# Designing a nanobody around a tryptophan

A tryptophan in a loop is the landmark of this site on a DUF1801 domain-containing protein from Flavobacterium. Its broad indole ring lies between a lysine and an asparagine, near strands bearing both hydrophobic and basic side chains.

Target sequence: MDTETASFFEKLSHPLQAGILHLRDGIKNSFPSLRENIKWNAPNYQYKDIDFLTFNLAKPKEIRLVLHRGAKVKEALTDNLIDDQSGLLQWAAKDRAILTFSSMDEITAQEQNLKAIIQKWMDRL

Starting nanobody: QVQLQESGGGVVGPGGSLRLACAFSGRGASSLIMAWFRQTPGEERDFVAAISSTGRDISYGDFVEGRFTITRDNAKNTVNLQMNFLKPEDTADYYCAAIIQGYPGDGDNYWGQGTQVTVSS

Co-folded model of the target and the binder:
Amino acid sequence: MDTETASFFEKLSHPLQAGILHLRDGIKNSFPSLRENIKWNAPNYQYKDIDFLTFNLAKPKEIRLVLHRGAKVKEALTDNLIDDQSGLLQWAAKDRAILTFSSMDEITAQEQNLKAIIQKWMDRL
Amino acid sequence: QVQLQESGGGVVGPGGSLRLACAFSGRGASSLIMAWFRQTPGEERDFVAAISSTGRDISYGDFVEGRFTITRDNAKNTVNLQMNFLKPEDTADYYCAAIIQGYPGDGDNYWGQGTQVTVSS
């Protein structure tokens, strides 16, 4: 874990920080191959050097996870990148989707769906 | 409280260049992501470019196609947008924005008042 990432979490002050740490631990435990760093002032995850999952913690009443394909040139898509039967994803583009959690109860209720979504997204990178 | 002031807009012919500047100030401003958005009347704001607080990470909207360059000078508290090969469809109000965190184009921004760019056909 690099110094910038350690400093971010040491200084984390957010009303939902228990939920944030729970999500972080779940991601790291379920996907040990991911590299964690800080990008765009937020925790960010790379698979095979491709940025694809970034937190947005700017709002105190929610935790947002943004799935994307980074800033590199990408081929056009005809459909959303993955098929999500859970209904958790709010699509902003065919290769950009947002998950939002407002409580620990929501996080624990959706934890297996989140892991399935992350795995499906990684398979398409 | 973050303060943003844009400048450098104007009228230019197709293929021309303009350089926009945004002066930023306020507590914690050097830690903010800086960005440019643009807007035509009756439309939503389009993401143009963003640069991280250190300058390490940069992102551009797809329509930029290599024509614009965002740069940042934390010693002078300015962010600049160099716009080359301008087209009539680049005509818009250009807004400087400051972002606390998040993937570029996502989330809430602090906004400047805007500067008009007109590309005459």
């Amino acid at each position: 874990m690099d110094t910038e990432t350690a400093s971010f979490f040491e200084k984390l002050s957010h009303p939902l920080q228990a939920g944030i740490l729970h999500l972080r631990d779940g991601i790291k435990n379920s996907f040990p191959s991911l590299r964690e760093n800080i990008k765009w002032n937020a925790p960010n995850y790379q698979y095979k050097d491709i940025d694809f999952l970034t937190f947005n913690l700017a709002k105190p009443k929610e935790i947002r996870l943004v799935l994307h394909r980074g800033a590199k040139v990408k081929e056009a898509l005809t459909d959303n990148l993955i098929d999500d039967q859970s209904g958790l994803l709010q699509w902003a583009a065919k290769d950009r989707a947002i998950l939002t959690f407002s409580s620990m109860d929501e996080i624990t209720a959706q934890e297996q769906n989140l892991k399935a979504i992350i795995q499906k997204w990684m398979d398409r990178l | 409280q973050v303060q943003l002031q844009e400048s450098g807009g104007g009228v230019v012919g197709p293929g021309g260049s303009l350089r926009l500047a945004c002066a930023f100030s306020g507590r914690g401003a050097s830690s903010l992501i800086m960005a440019w958005f643009r807007q035509t009347p009756g439309e939503e704001r389009d993401f143009v470019a963003a640069i991280s607080s250190t300058g390490r990470d940069i992102s551009y909207g797809d329509f930029v196609e290599g024509r614009f360059t965002i740069t940042r000078d934390n010693a002078k508290n300015t962010v600049n947008l160099q716009m080359n090969f301008l087209k009539p469809e680049d005509t818009a109000d250009y807004y400087c924005a400051a972002i606390i965190q998040g993937y570029p184009g996502d989330g809430d921004n602090y906004w400047g008042q805007g500067t008009q760019v007109t590309v005459s056909s």

All structures and binding effects here are computed estimates, and none has been tested experimentally. Residues are numbered sequentially along each chain, without an antibody numbering scheme.

The tryptophan is target W40. Binder I33 in CDR1, S52, D57 and S59 in CDR2, and P104 in CDR3 gather around it, while the rest of CDR3 reaches across the neighboring strands. Every mutation is in the binder, and each variant is compared with the parent sequence, the best design up to that point.

## 1. D106→N

With D106→N in CDR3, the variant ranks lower. The aspartate forms a salt bridge with target R64 and a hydrogen bond with target N56. Asparagine keeps neither and only grazes target V66, A92, R96 and I98, so it seems to give up polar contacts without gaining useful packing.

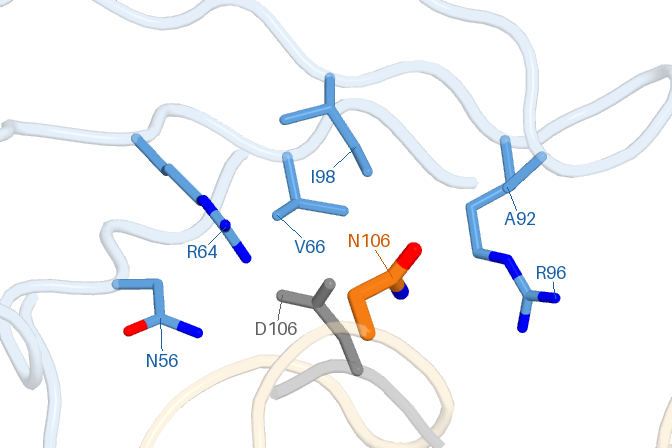
D106→N near target N56, R64 and R96, with the old side chain gray, the new one orange and target residues blue. Each close-up shows one of several predicted models, with close polar atoms joined by dashes; the text goes by what most predictions agree on, which may be fewer bonds.

## 2. S31→G, D57→A, Y103→L, G105→S

This combination underperforms badly in silico, and no reliable binding mode emerges. It removes the D57 salt bridge to target K39 and the Y103 ring, which rests on target V66, H68 and R96. Either loss could matter, but neither is separated from the changes at 31 and 105.

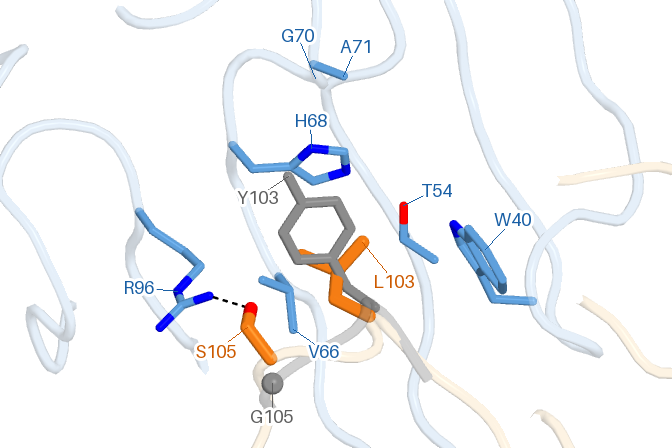
Y103→L and G105→S with target W40, V66, H68 and R96.

## 3. A50→W, G102→L, Y103→H, P104→M

These mutations are predicted to destabilize the complex severely, leaving its geometry uncertain. In the parent, G102 makes a backbone hydrogen bond with target W40, P104 lies against that residue, and A50 is close by. Larger side chains at all three positions may crowd the tryptophan.

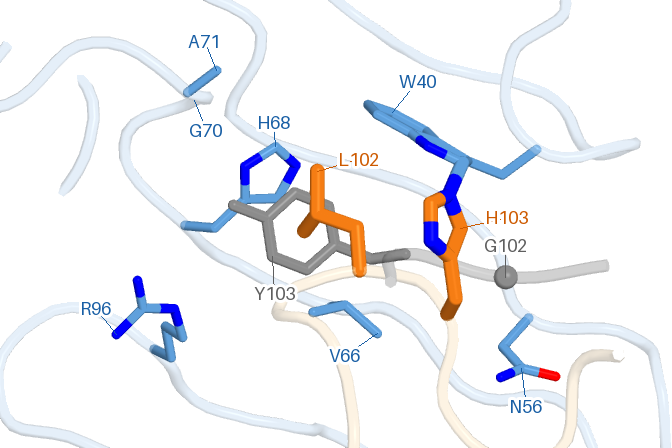
Y103→H and G102→L beside target W40, N56, V66 and H68.

## 4. S59→T, P104→A, D106→A, G107→I

The variant ranks far lower and cannot be placed dependably. S59 and P104 both touch target W40 in the parent, and D106 pairs with target R64. Losing the proline ring and the charge while adding bulk at 107 could unsettle CDR3, though no single cause is isolated.

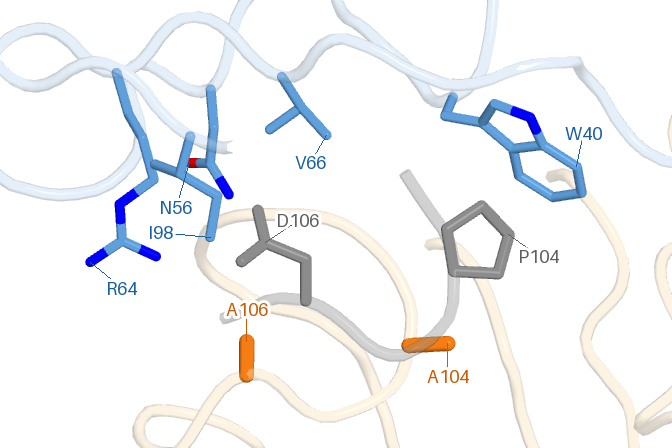
D106→A and P104→A laid onto the parent's pose, with target W40, N56 and R64.

## 5. L32→V, I33→P, S59→A, Y103→L

A large destabilization is predicted for this set, whose orientation on the target is unresolved. L32 has no consistent target contact, but I33 sits against target W40 and N41, and proline there may distort CDR1. The variant also alters S59 beside the tryptophan and removes the aromatic ring at 103.

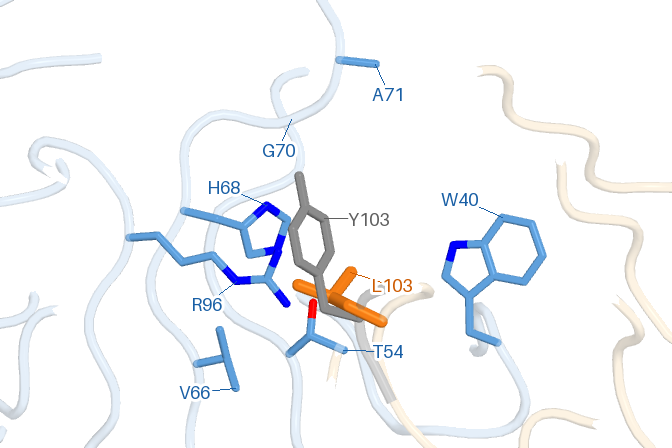
Y103→L with target T54, V66, H68 and R96.

## 6. Q101→Y

Q101→Y in CDR3 underperforms in silico by a wide margin and yields no trustworthy complex. The glutamine nestles among target N41, A42, L57 and A58, hydrogen bonding to the backbones of N41 and L57. A rigid aromatic ring is probably too large for this niche.

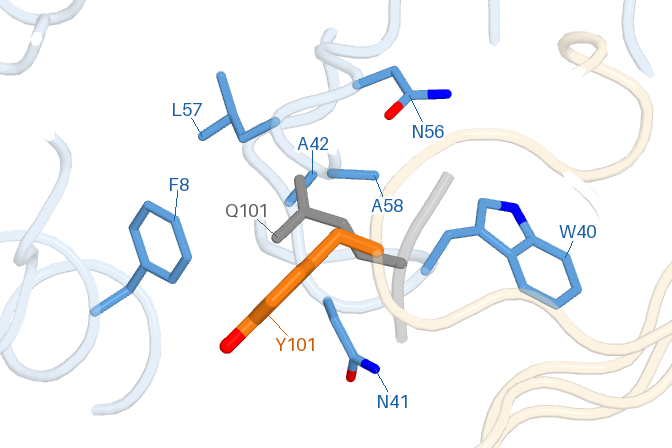
Q101→Y among target N41, A42, L57 and A58.

## 7. G107→A

G107→A in CDR3 ranks higher and joins the parent sequence. Glycine brushes target N56 and R64, and alanine brushes only N56. Binder Q101 loses contact with target A58, while P104 and D106 lose their hydrogen bonds to target R96 and N56, respectively. The contacts do not explain the gain, although alanine may usefully restrict the loop's flexibility.

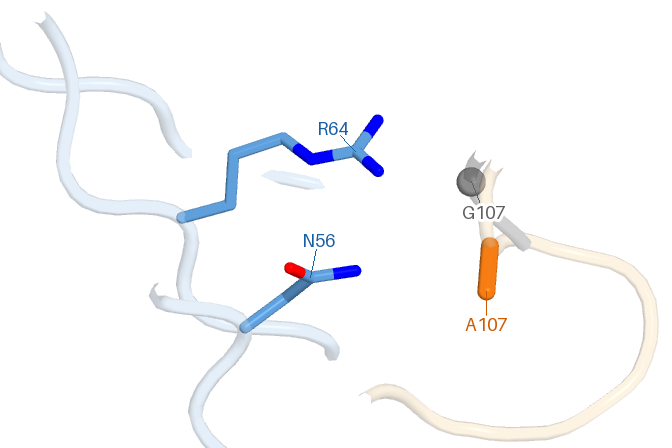
G107→A near target N56 and R64.

## 8. D106→L

D106→L is predicted to stabilize the complex and is carried forward. In the current parent, the aspartate forms a salt bridge with target R96. Leucine instead packs against target A92, R96 and I98. Binder D108 gains a salt bridge to target R64, while Y103 loses contact with R96.

Asparagine and leucine both remove the charge, but only leucine settles onto this patch. Its hydrophobic surface is the likely advantage, though the two were tested in different parents.

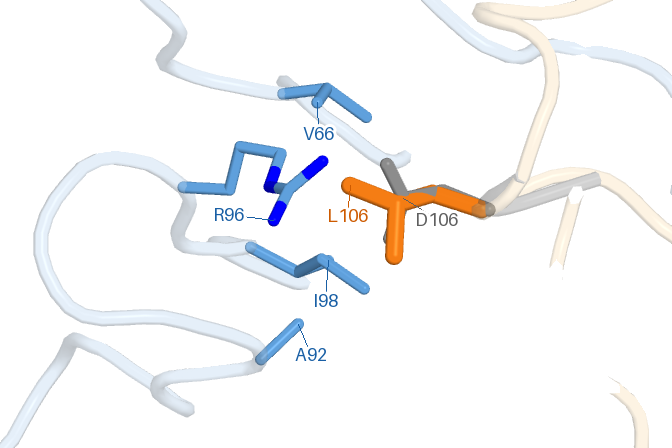
D106→L with target V66, A92, R96 and I98.

## 9. S52→Y, D57→Y, I58→V, L106→F

Together these rank much lower, with no convincing arrangement of the two proteins. S52 and D57 border target W40, where a pair of tyrosines may not fit, and the D57 salt bridge to target K39 becomes impossible. Phenylalanine also replaces the leucine on target A92 and I98, so the cause remains ambiguous.

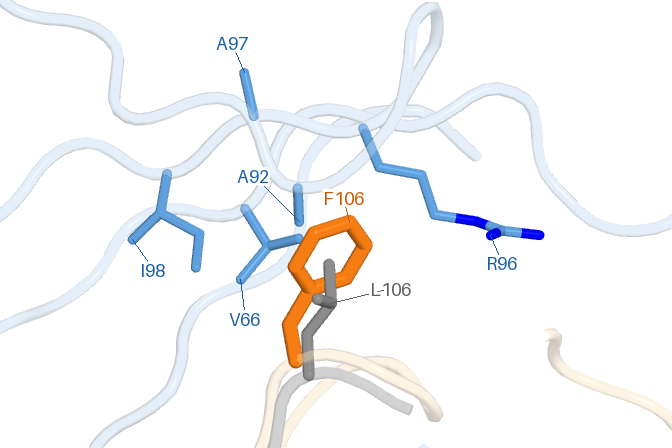
L106→F near target A92, R96 and I98.

## 10. I100→K

I100→K in CDR3 is predicted to destabilize the complex strongly. Both residues make the same backbone hydrogen bond to target N41. Elsewhere, binder I33 loses contact with N41 and binder D62 approaches the like-charged target D95, despite added contacts from D57 and Y103. These shifts hardly explain so large a drop; isoleucine may support the nanobody's own loop structure.

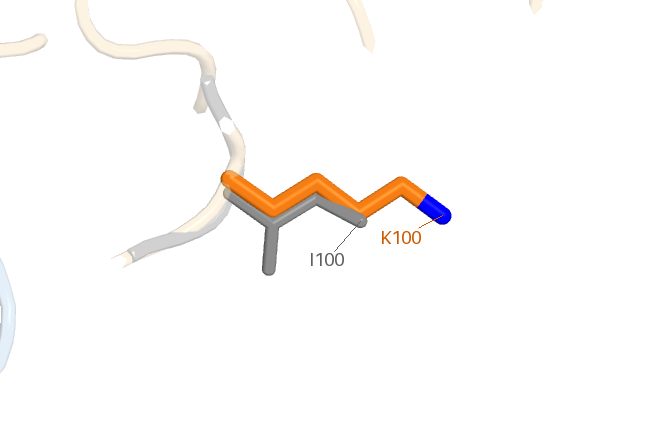
I100→K, with no target residue close enough to be drawn.

## 11. Q101→T, Y103→F, G105→E, N109→K

This CDR3 variant outperforms the parent sequence in silico, and all four mutations are retained. T101 keeps the hydrogen bond to the target N41 backbone, gives up the one to L57, and trades packing on A42 for A58. F103 still covers target V66 and H68 and adds T54 and R96.

E105 forms a salt bridge with target R96, where glycine had no lasting contact, while binder L106 releases that arginine. Position 109 makes no consistent contact before or after. Broader aromatic packing and the new charge pair are plausible contributors, but no mutation can be credited alone.

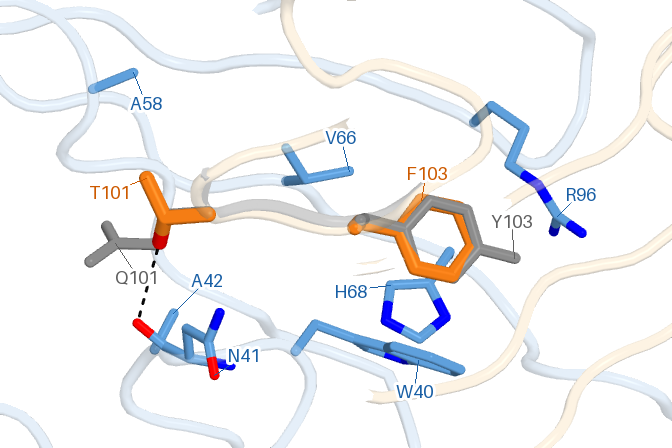
Q101→T and Y103→F with target N41, A42, A58, V66, H68 and R96.

## 12. S31→A, I33→V, S59→P, F103→A

The set falls far lower in the ranking, and its placement on the target is unreliable. Alanine cannot span the surface that F103 covers across target T54, V66, H68 and R96. Shortening I33 and putting proline at 59 may also disturb the cradle around target W40.

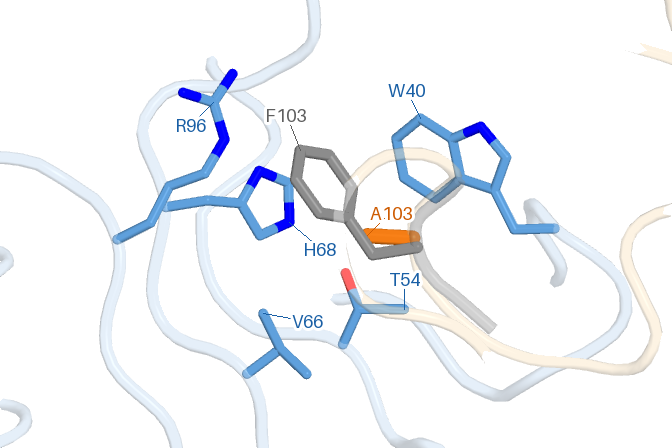
F103→A with target T54, V66, H68 and R96.

## 13. I51→L, G102→S, F103→I, L106→F

The variant underperforms in silico. Position 51 only skims target W40 with either residue. S102 retains the backbone bond to W40, hydrogen bonds to the target F55 backbone and touches N56. However, I103 lacks the contact with target R96, F106 exchanges target I98 for R96, and T101 leaves target L57. The added hydrogen bonds apparently do not offset the altered packing.

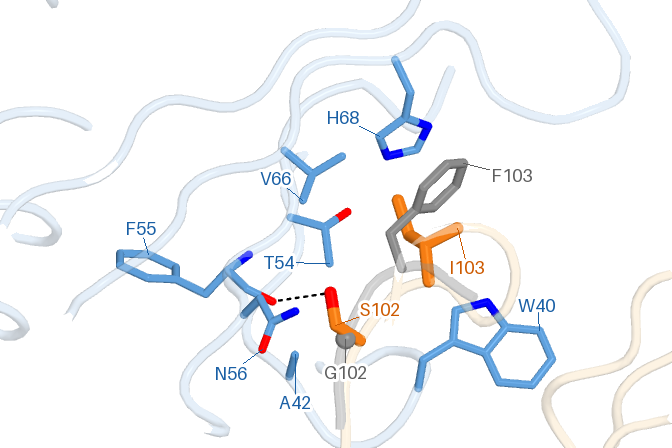
F103→I and G102→S beside target W40, F55, N56, V66 and H68.

## 14. S52→G, I58→V, S59→H, G102→N

Marked destabilization is predicted here, and the model settles on no credible complex. All four positions lie near target W40 in the parent. Glycine removes the S52 side chain, while histidine and asparagine add bulk at 59 and 102, plausibly spoiling the fit around the tryptophan.

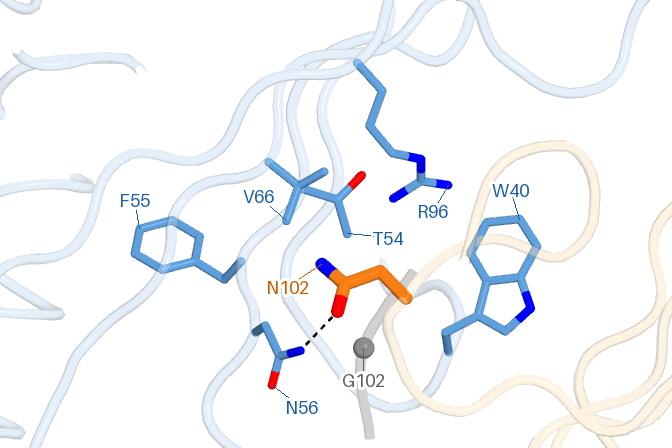
G102→N near target W40, T54, F55 and N56.

## 15. P104→E

P104→E ranks far below the parent and has no well-defined binding mode. Proline offers target W40 a compact nonpolar ring and constrains the CDR3 backbone. Glutamate does neither, which may explain why a negative charge brings no benefit despite the nearby target arginines.

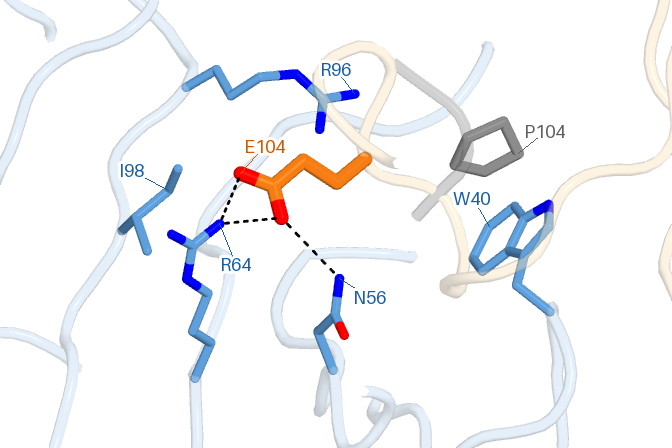
P104→E with target W40, R64 and R96.

## 16. I33→R

I33→R underperforms sharply in silico, leaving the docking in doubt. Isoleucine presents a short hydrophobic surface to target W40 and N41. Arginine can stack on tryptophan, but its length and charge probably do not suit this space.

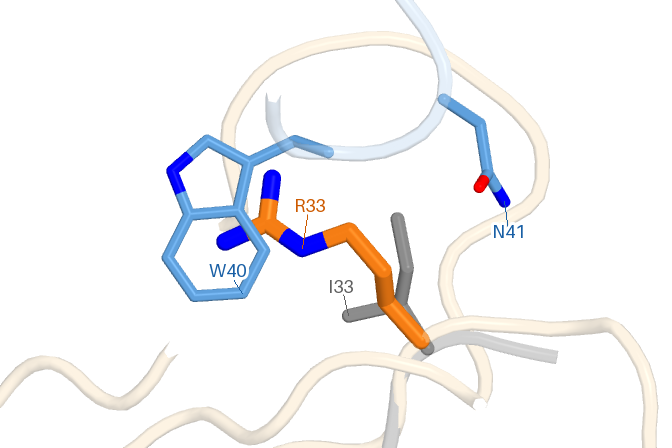
I33→R laid onto the parent's pose, beside target W40 and N41.

## 17. P104→Y

P104→Y is predicted to destabilize the complex substantially. Tyrosine still packs against target W40, but binder T101 loses contact with target L57 and binder D108 loses its salt bridge to target R64. Taken with the glutamate result, this suggests that proline matters for shaping the loop as well as for touching the tryptophan.

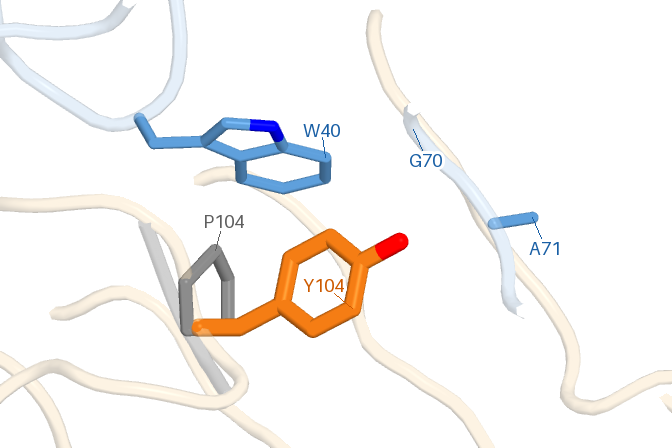
P104→Y with target W40, G70 and A71.

## What this target wants from a binder

The best design is variant 11, which ranks far higher than the start and has a confidently modeled interface. It carries Q101→T, Y103→F, G105→E, D106→L, G107→A and N109→K, all in CDR3.

Final nanobody: QVQLQESGGGVVGPGGSLRLACAFSGRGASSLIMAWFRQTPGEERDFVAAISSTGRDISYGDFVEGRFTITRDNAKNTVNLQMNFLKPEDTADYYCAAIITGFPELADKYWGQGTQVTVSS

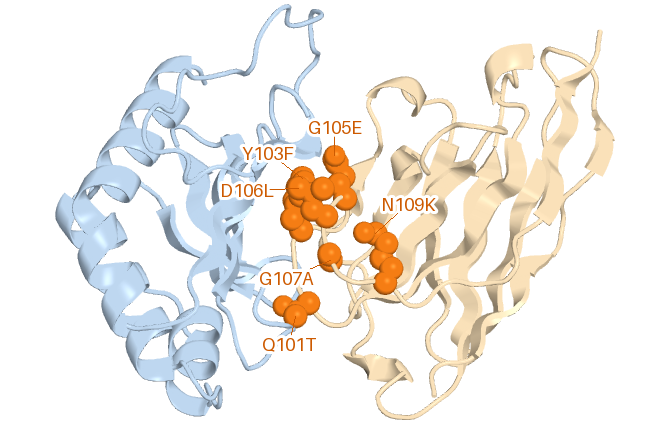
The final complex, with the target pale blue, the binder pale orange and side chains that differ from the start as orange spheres.

The predictions favor a close-fitting cradle for target W40, built from binder I33, A50, S52, D57, S59 and P104. Backbone hydrogen bonds from binder S31, I100 and G102 hold target N41 and W40. Isoleucine at 33 and 100 and proline at 104 have the support of single-mutation comparisons, and threonine or glutamine fits at 101.

On the strands, the favored design places an aromatic ring at 103 over target T54, V66, H68 and R96, and leucine at 106 against target A92 and I98, followed by alanine at 107. Binder E105 and D108 pair with target R96 and R64, and binder R56 with target E4. The preferences at 103 and 105 are less certain because those positions never change alone.

The predictions argue against the charged replacements tried at 33, 100 and 104, tyrosine at 101 or 104, and asparagine at 106. More tentatively, they disfavor added bulk around target W40 and loss of the aromatic ring at 103.